Side-chain requirements of a minibinder against N(4)-acetylcytidine amidohydrolase

The target was N(4)-acetylcytidine amidohydrolase from Enterobacteriaceae.

Target sequence: MQPNDITFFQRFQNDILAGRKTITIRDASESHFKAGDVLRVGRFEDDGYFCTIEVTGTSTVTLDTLNEKHAQQENMSLDELKRVIAEIYPNQTQFYVIDFKCL

Starting binder sequence: GRLSRREVRRLRRAIAPLFERKMRRRRGYELKRARFLRLTDEQFERIYQVGLRLGLTPVDAPFIFFFF

Structure prediction before any mutation:
Amino acid sequence: MQPNDITFFQRFQNDILAGRKTITIRDASESHFKAGDVLRVGRFEDDGYFCTIEVTGTSTVTLDTLNEKHAQQENMSLDELKRVIAEIYPNQTQFYVIDFKCL
Amino acid sequence: GRLSRREVRRLRRAIAPLFERKMRRRRGYELKRARFLRLTDEQFERIYQVGLRLGLTPVDAPFIFFFF
Repeated sequence: MQPNDITFFQRFQNDILAGRKTITIRDASESHFKAGDVLRVGRFEDDGYFCTIEVTGTSTVTLDTLNEKHAQQENMSLDELKRVIAEIYPNQTQFYVIDFKCL
Repeated sequence: GRLSRREVRRLRRAIAPLFERKMRRRRGYELKRARFLRLTDEQFERIYQVGLRLGLTPVDAPFIFFFF
């Protein structure tokens, strides 16, 4: 069995499968994906495969350029999203948005 | 509740081998490792609290740092 290419916490699995979550926001350690990439997706908790996604686009953002579309995708207010991103990626000013669709 | 400094250090020691098992073979491992090790205890604790707030178990919560 091939290893998973990308993981999400289990709490996101249903949103991804339903098409409600179509972005993820990562730091530079996961800035290597490109549109057209087909990725095996696993749960972080147990590495269990649960879907395959196609990357549909990538872009960069800063805390200032995060917007309401990003916040809706993450099920939080924009103020909450900015706070979470700043807390989980300390000492970083640029973040990578990976757009995707579940296949 | 917030963790004491001693509790943070204990948690960081406890998750280090889990980090290695889960992350060693992933793309971007070296940068993830460098950033994880560079976290201050205060930064680690804030990340942990975010993970708990978002519904993760205590063991998984510090890993919110990598997977949003």

All structures and effects on binding described here were predicted by computation, and none was measured.

The first mutant, Arg26Leu, left predicted binding essentially unchanged. In a binder loop, the arginine had rested against target Thr7 and formed a salt bridge with target Asp47, whereas leucine only grazed Thr7. The bridge appeared dispensable, and the starting design remained the running best.

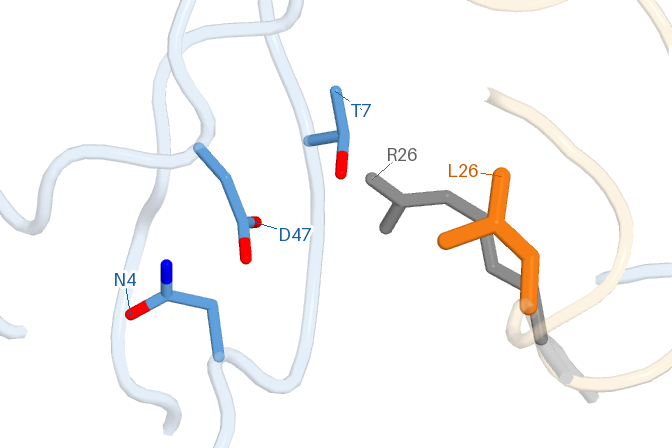
Arg26Leu beside target Asn4, Thr7 and Asp47, with the old side chain gray, the new one orange and target residues blue. Throughout, dashed lines are the polar contacts of just the one model drawn; the description keeps to bonds found in a majority of the models.

Phe68Arg, at the binder's C-terminus, also made little difference in silico. Arginine gave up the ring's contacts with target Met76, Leu81 and Val84, but kept Ile85 and Ile88, reached Ile25 and paired with Glu74. The new salt bridge may have offset the lost hydrophobic packing. The edit was not kept.

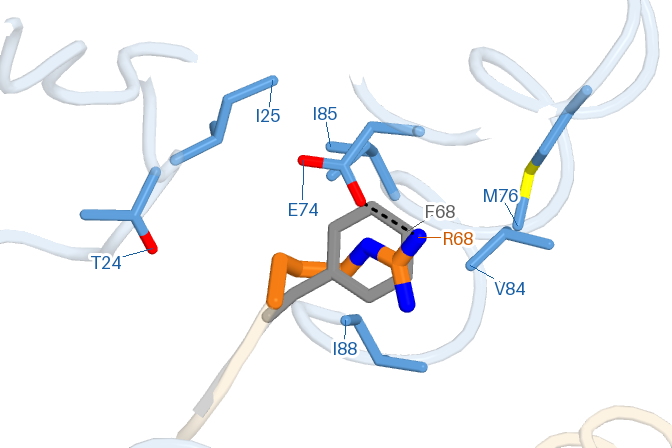
Phe68Arg among target Thr24, Ile25, Glu74, Met76, Val84, Ile85 and Ile88.

Phe67Asn, in the binder's fourth helix, improved predicted binding. Asparagine retained the ring's contacts with target Phe9 and Phe44, added Phe8 and hydrogen-bonded to Thr7. The binder backbone at positions 65 to 67 also gained hydrogen bonds to target Tyr89, Arg26 and Phe9. A smaller, polar residue probably let this segment settle against the target, and the mutant became the running best.

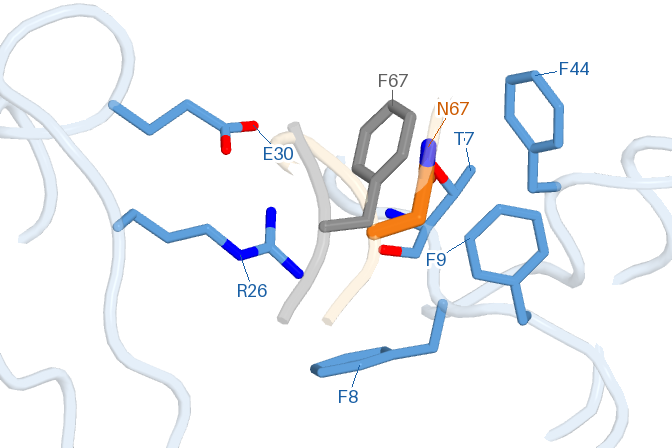
Phe67Asn with target Thr7, Phe8, Phe9 and Phe44.

The loop mutant Arg27Thr was predicted to bind about as well as the running best and was set aside. Both side chains lay against target His32, suggesting that this contact needed neither length nor positive charge.

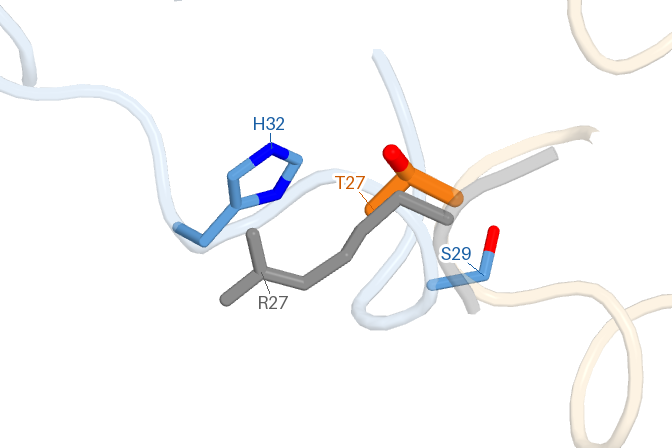
Arg27Thr near target Ser29 and His32.

Phe66Arg, in the fourth helix, sharply reduced predicted binding. The backbone hydrogen bond to target Arg26 survived, but binder Lys22, Lys32 and Leu56 each lost an interaction with the target. The contacts at position 66 did not explain the drop. The ring may have supported the binder's fold, or a positive charge may have been unwelcome near the target's arginine.

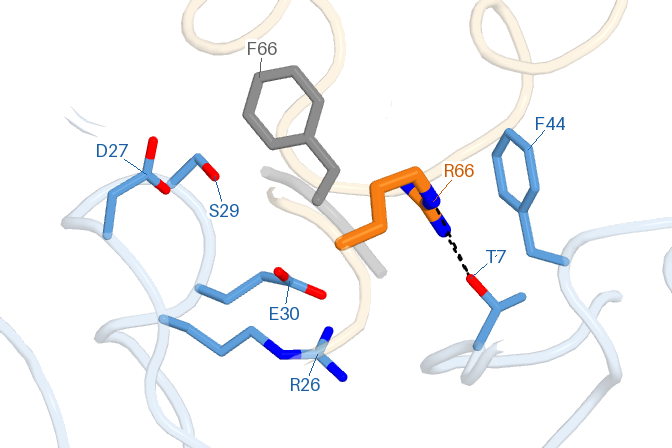
Phe66Arg with target Thr7, Arg26, Asp27, Ser29, Glu30 and Phe44.

Val50Tyr, in the third helix, underperformed in silico. Valine had fitted against target Val84, Glu87 and Ile88. Tyrosine lost the Glu87 contact, and nearby binder Ile47 shifted from target Ile88 to Pro90, as though the ring were too bulky for the space between the helices.

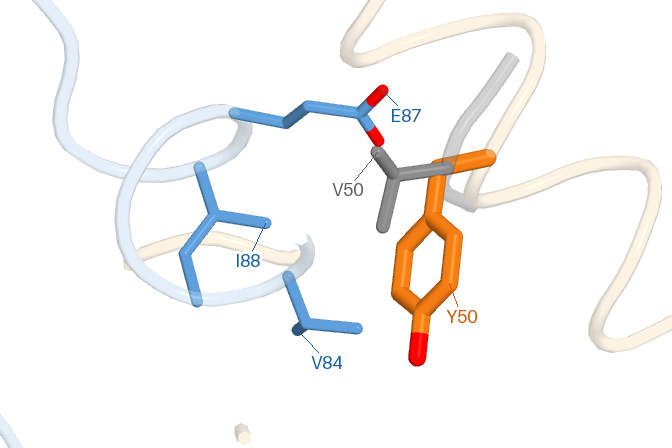
Val50Tyr facing target Val84, Glu87 and Ile88.

With Arg27Pro, predicted binding was about the same, and the running best stood. Proline preserved the contact with target His32, and the binder loop evidently tolerated its restricted backbone.

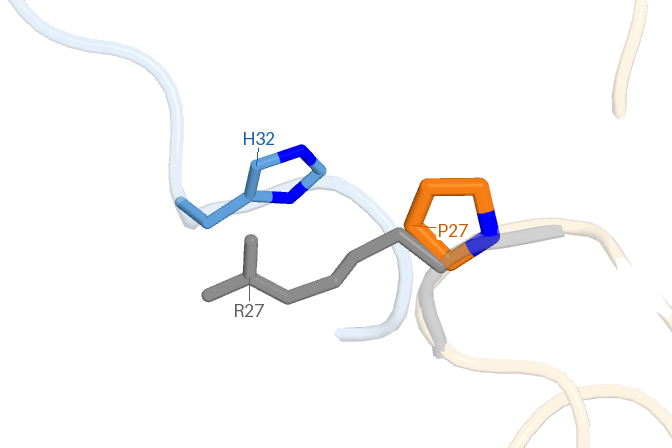
Arg27Pro beside target His32.

Phe65Thr, in the fourth helix, outperformed the running best in silico. Phenylalanine had leaned on target Ile88 and Tyr89, with its backbone hydrogen-bonded to the latter. Threonine stayed against Ile88 and hydrogen-bonded to that residue's backbone instead, while binder Ile47 regained contact with target Pro90. A small hydroxyl-bearing residue plausibly suited the end of this target helix, where backbone groups often lack partners. The edit was carried forward with Phe67Asn.

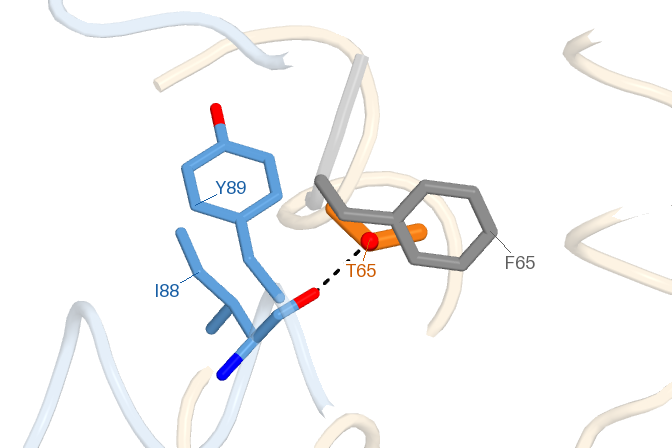
Phe65Thr with target Ile88 and Tyr89.

The Asp60Asn mutant was predicted to bind more weakly. Aspartate, in the fourth helix, had sat near the like charge of target Glu45, and asparagine removed that apparent repulsion and touched target Phe44. However, binder Thr65 lost its hydrogen bond to the backbone of target Ile88, which may have outweighed the local relief.

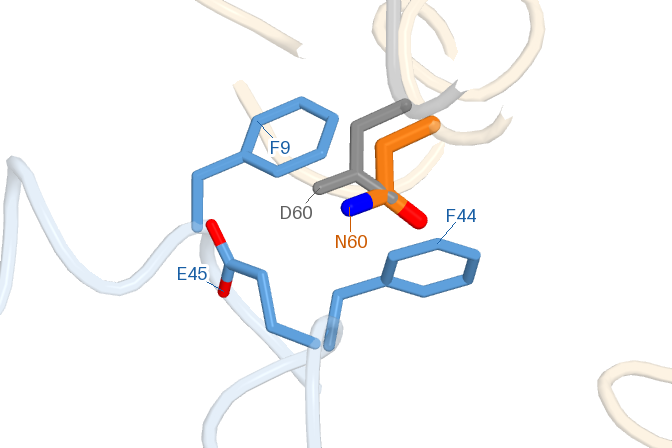
Asp60Asn near target Phe9, Phe44 and Glu45.

Gln43Tyr, in the third helix, reduced predicted binding. Glutamine had contacted target Pro90 and hydrogen-bonded to Asn91. Tyrosine touched both without making that bond, and binder Leu39 parted from Pro90. This target loop seemed better served by a flexible amide than by a rigid ring.

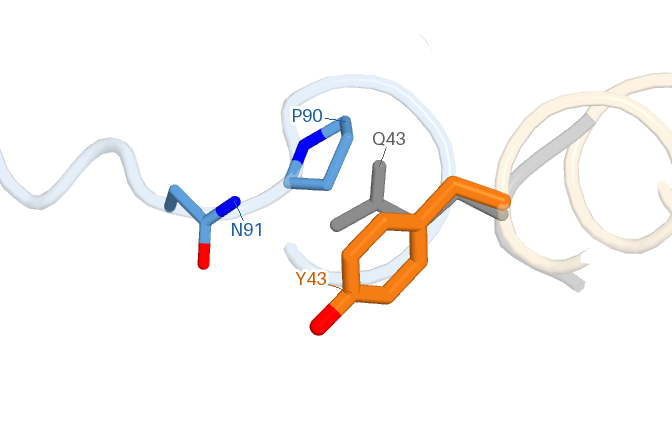
Gln43Tyr beside target Pro90 and Asn91.

Thr65Ile underperformed by a wide margin in silico. Isoleucine still contacted target Ile88, but the hydrogen bond to that residue's backbone gave way to one between the binder backbone and target Tyr89, as seen with phenylalanine. Since threonine and isoleucine are both β-branched, the comparison pointed to the hydroxyl as the useful feature, although isoleucine's extra bulk may also have mattered.

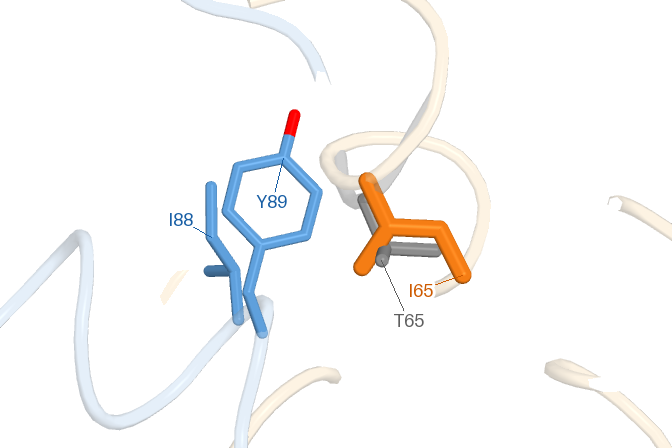
Thr65Ile with target Ile88 and Tyr89.

Predicted binding was reduced by the loop edit Gly28Ser. Glycine had scarcely met target Ser29, whereas serine rested on it and hydrogen-bonded to its backbone. Elsewhere, binder Thr65 lost its bond to target Ile88. The added contact may have come at the cost of a loop shape that glycine adopts more easily.

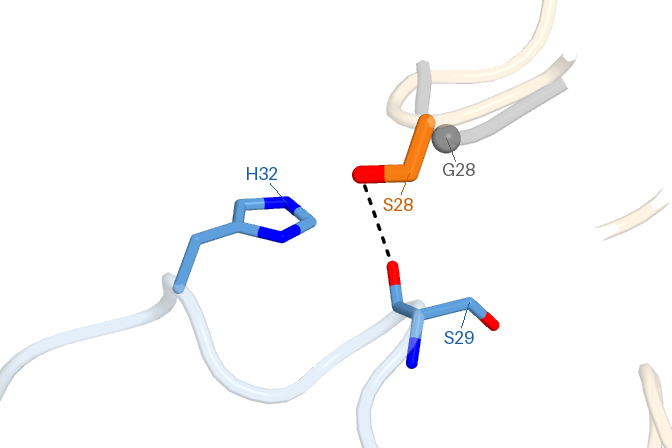
Gly28Ser near target Ser29 and His32.

Leu56Tyr, in the loop before the fourth helix, was predicted to weaken binding. Tyrosine kept leucine's contact with target Phe9 and added packing and a hydrogen bond with target Arg11. Yet binder Ile47 left target Pro90, and binder Thr65 lost its bond to target Ile88, suggesting that accommodating the ring disturbed the wider interface.

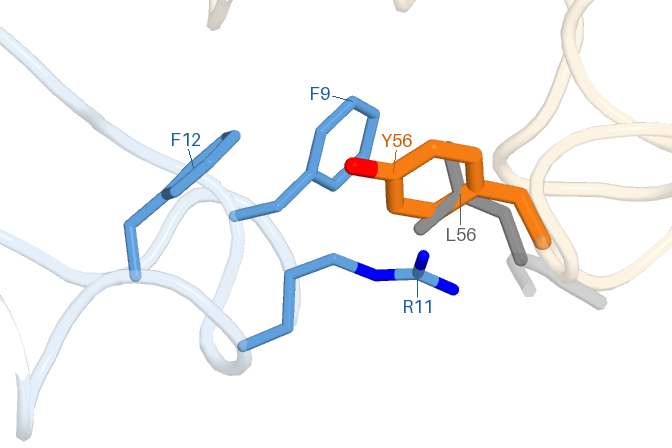
Leu56Tyr with target Phe9, Arg11 and Phe12.

Gly28Leu underperformed the running best in silico. Leucine lay against target Ser29 and His32, where glycine had made almost no contact, and binder Arg26 lost its bridge to target Asp47. Both a polar and a hydrophobic replacement had now added contacts and fared worse, consistent with a need for glycine's backbone freedom.

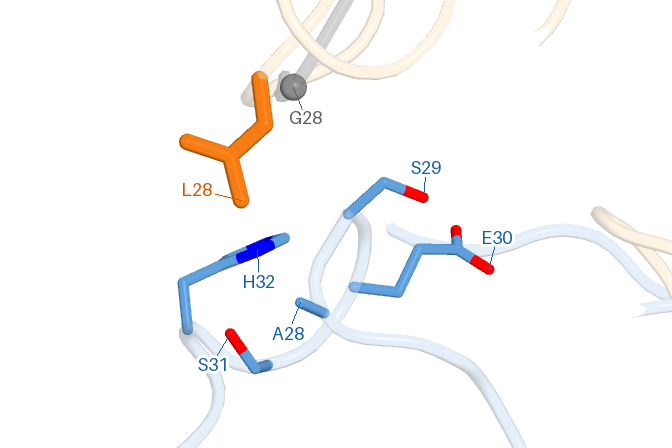
Gly28Leu along the target loop from Ala28 to His32.

The Lys32Tyr mutant, altered in the second helix, was predicted to bind far more weakly. Both residues contacted target Ser29 and Glu30, but tyrosine replaced the salt bridge to Glu30 with a hydrogen bond. Positive charge therefore seemed important beside this acidic loop.

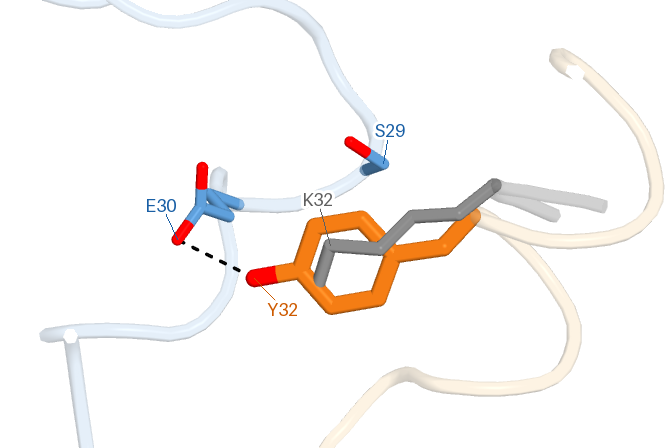
Lys32Tyr facing target Ser29 and Glu30.

Arg27Val greatly reduced predicted binding. Valine made no lasting contact with the target, whereas arginine, threonine and proline had all reached target His32. Binder Arg26 also lost its bridge to target Asp47, but that loss had been tolerated before. Separation from His32 was the likelier cause, though it was unclear why valine differed so much from the similarly shaped threonine.

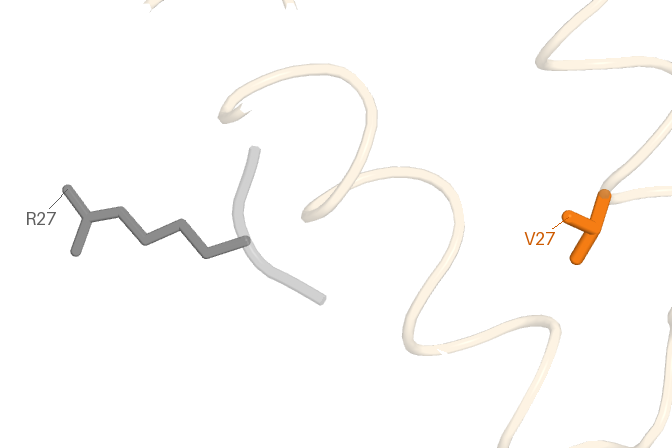
Arg27Val, with the old binder superimposed on the new pose.

Leu56Ile left predicted binding effectively unchanged and was not retained. Isoleucine maintained the contact with target Phe9 and also touched Arg11. Unlike tyrosine, it spared the interactions of binder Ile47 and Thr65, suggesting that an aliphatic residue of leucine's size was sufficient.

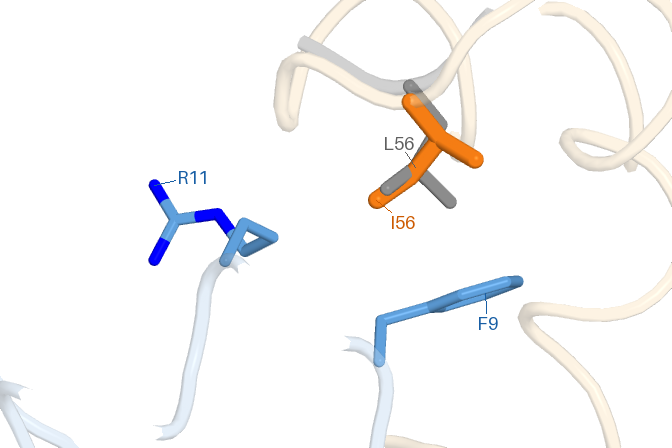
Leu56Ile beside target Phe9 and Arg11.

The best design overall combined Phe67Asn and Phe65Thr. It far outperformed the starting design in silico, and its interface was modelled with confidence.

Final binder sequence: GRLSRREVRRLRRAIAPLFERKMRRRRGYELKRARFLRLTDEQFERIYQVGLRLGLTPVDAPFITFNF

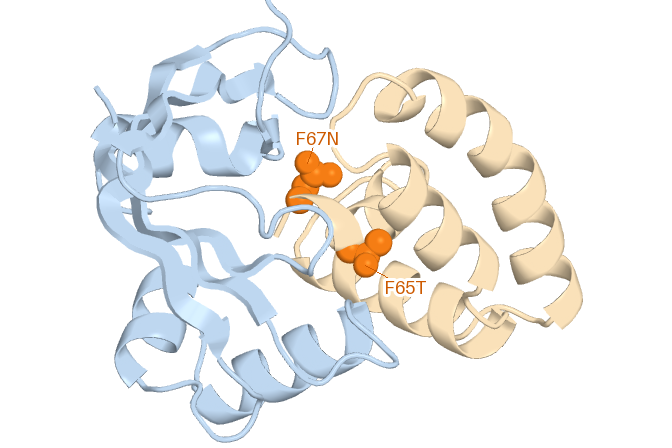
The final complex, with the target pale blue, the binder pale orange and the side chains introduced by Phe65Thr and Phe67Asn as orange spheres.

Taken together, the predictions favored small hydrogen-bonding residues within a largely hydrophobic interface: binder Thr65 at the backbone of target Ile88, and binder Asn67 beside target Thr7. Around them, binder Ile47, Val50, Leu56, Phe63, Ile64 and Phe68 covered target Phe9, Phe44 and the region from Val84 to Pro90. The models also preferred a positive lysine at binder position 32 opposite target Glu30, glutamine at 43 for target Asn91, glycine at 28, aspartate at 60 and phenylalanine at 66.

Binder position 26 accepted leucine, 56 isoleucine and 68 arginine, while 27 tolerated the replacements that kept contact with target His32. The predictions disfavored tyrosine at 32, 43, 50 and 56, larger hydrophobic residues at 65, arginine at 66 and valine at 27. A new local contact tended not to help when it came with the loss of the hydrogen bond made by binder Thr65.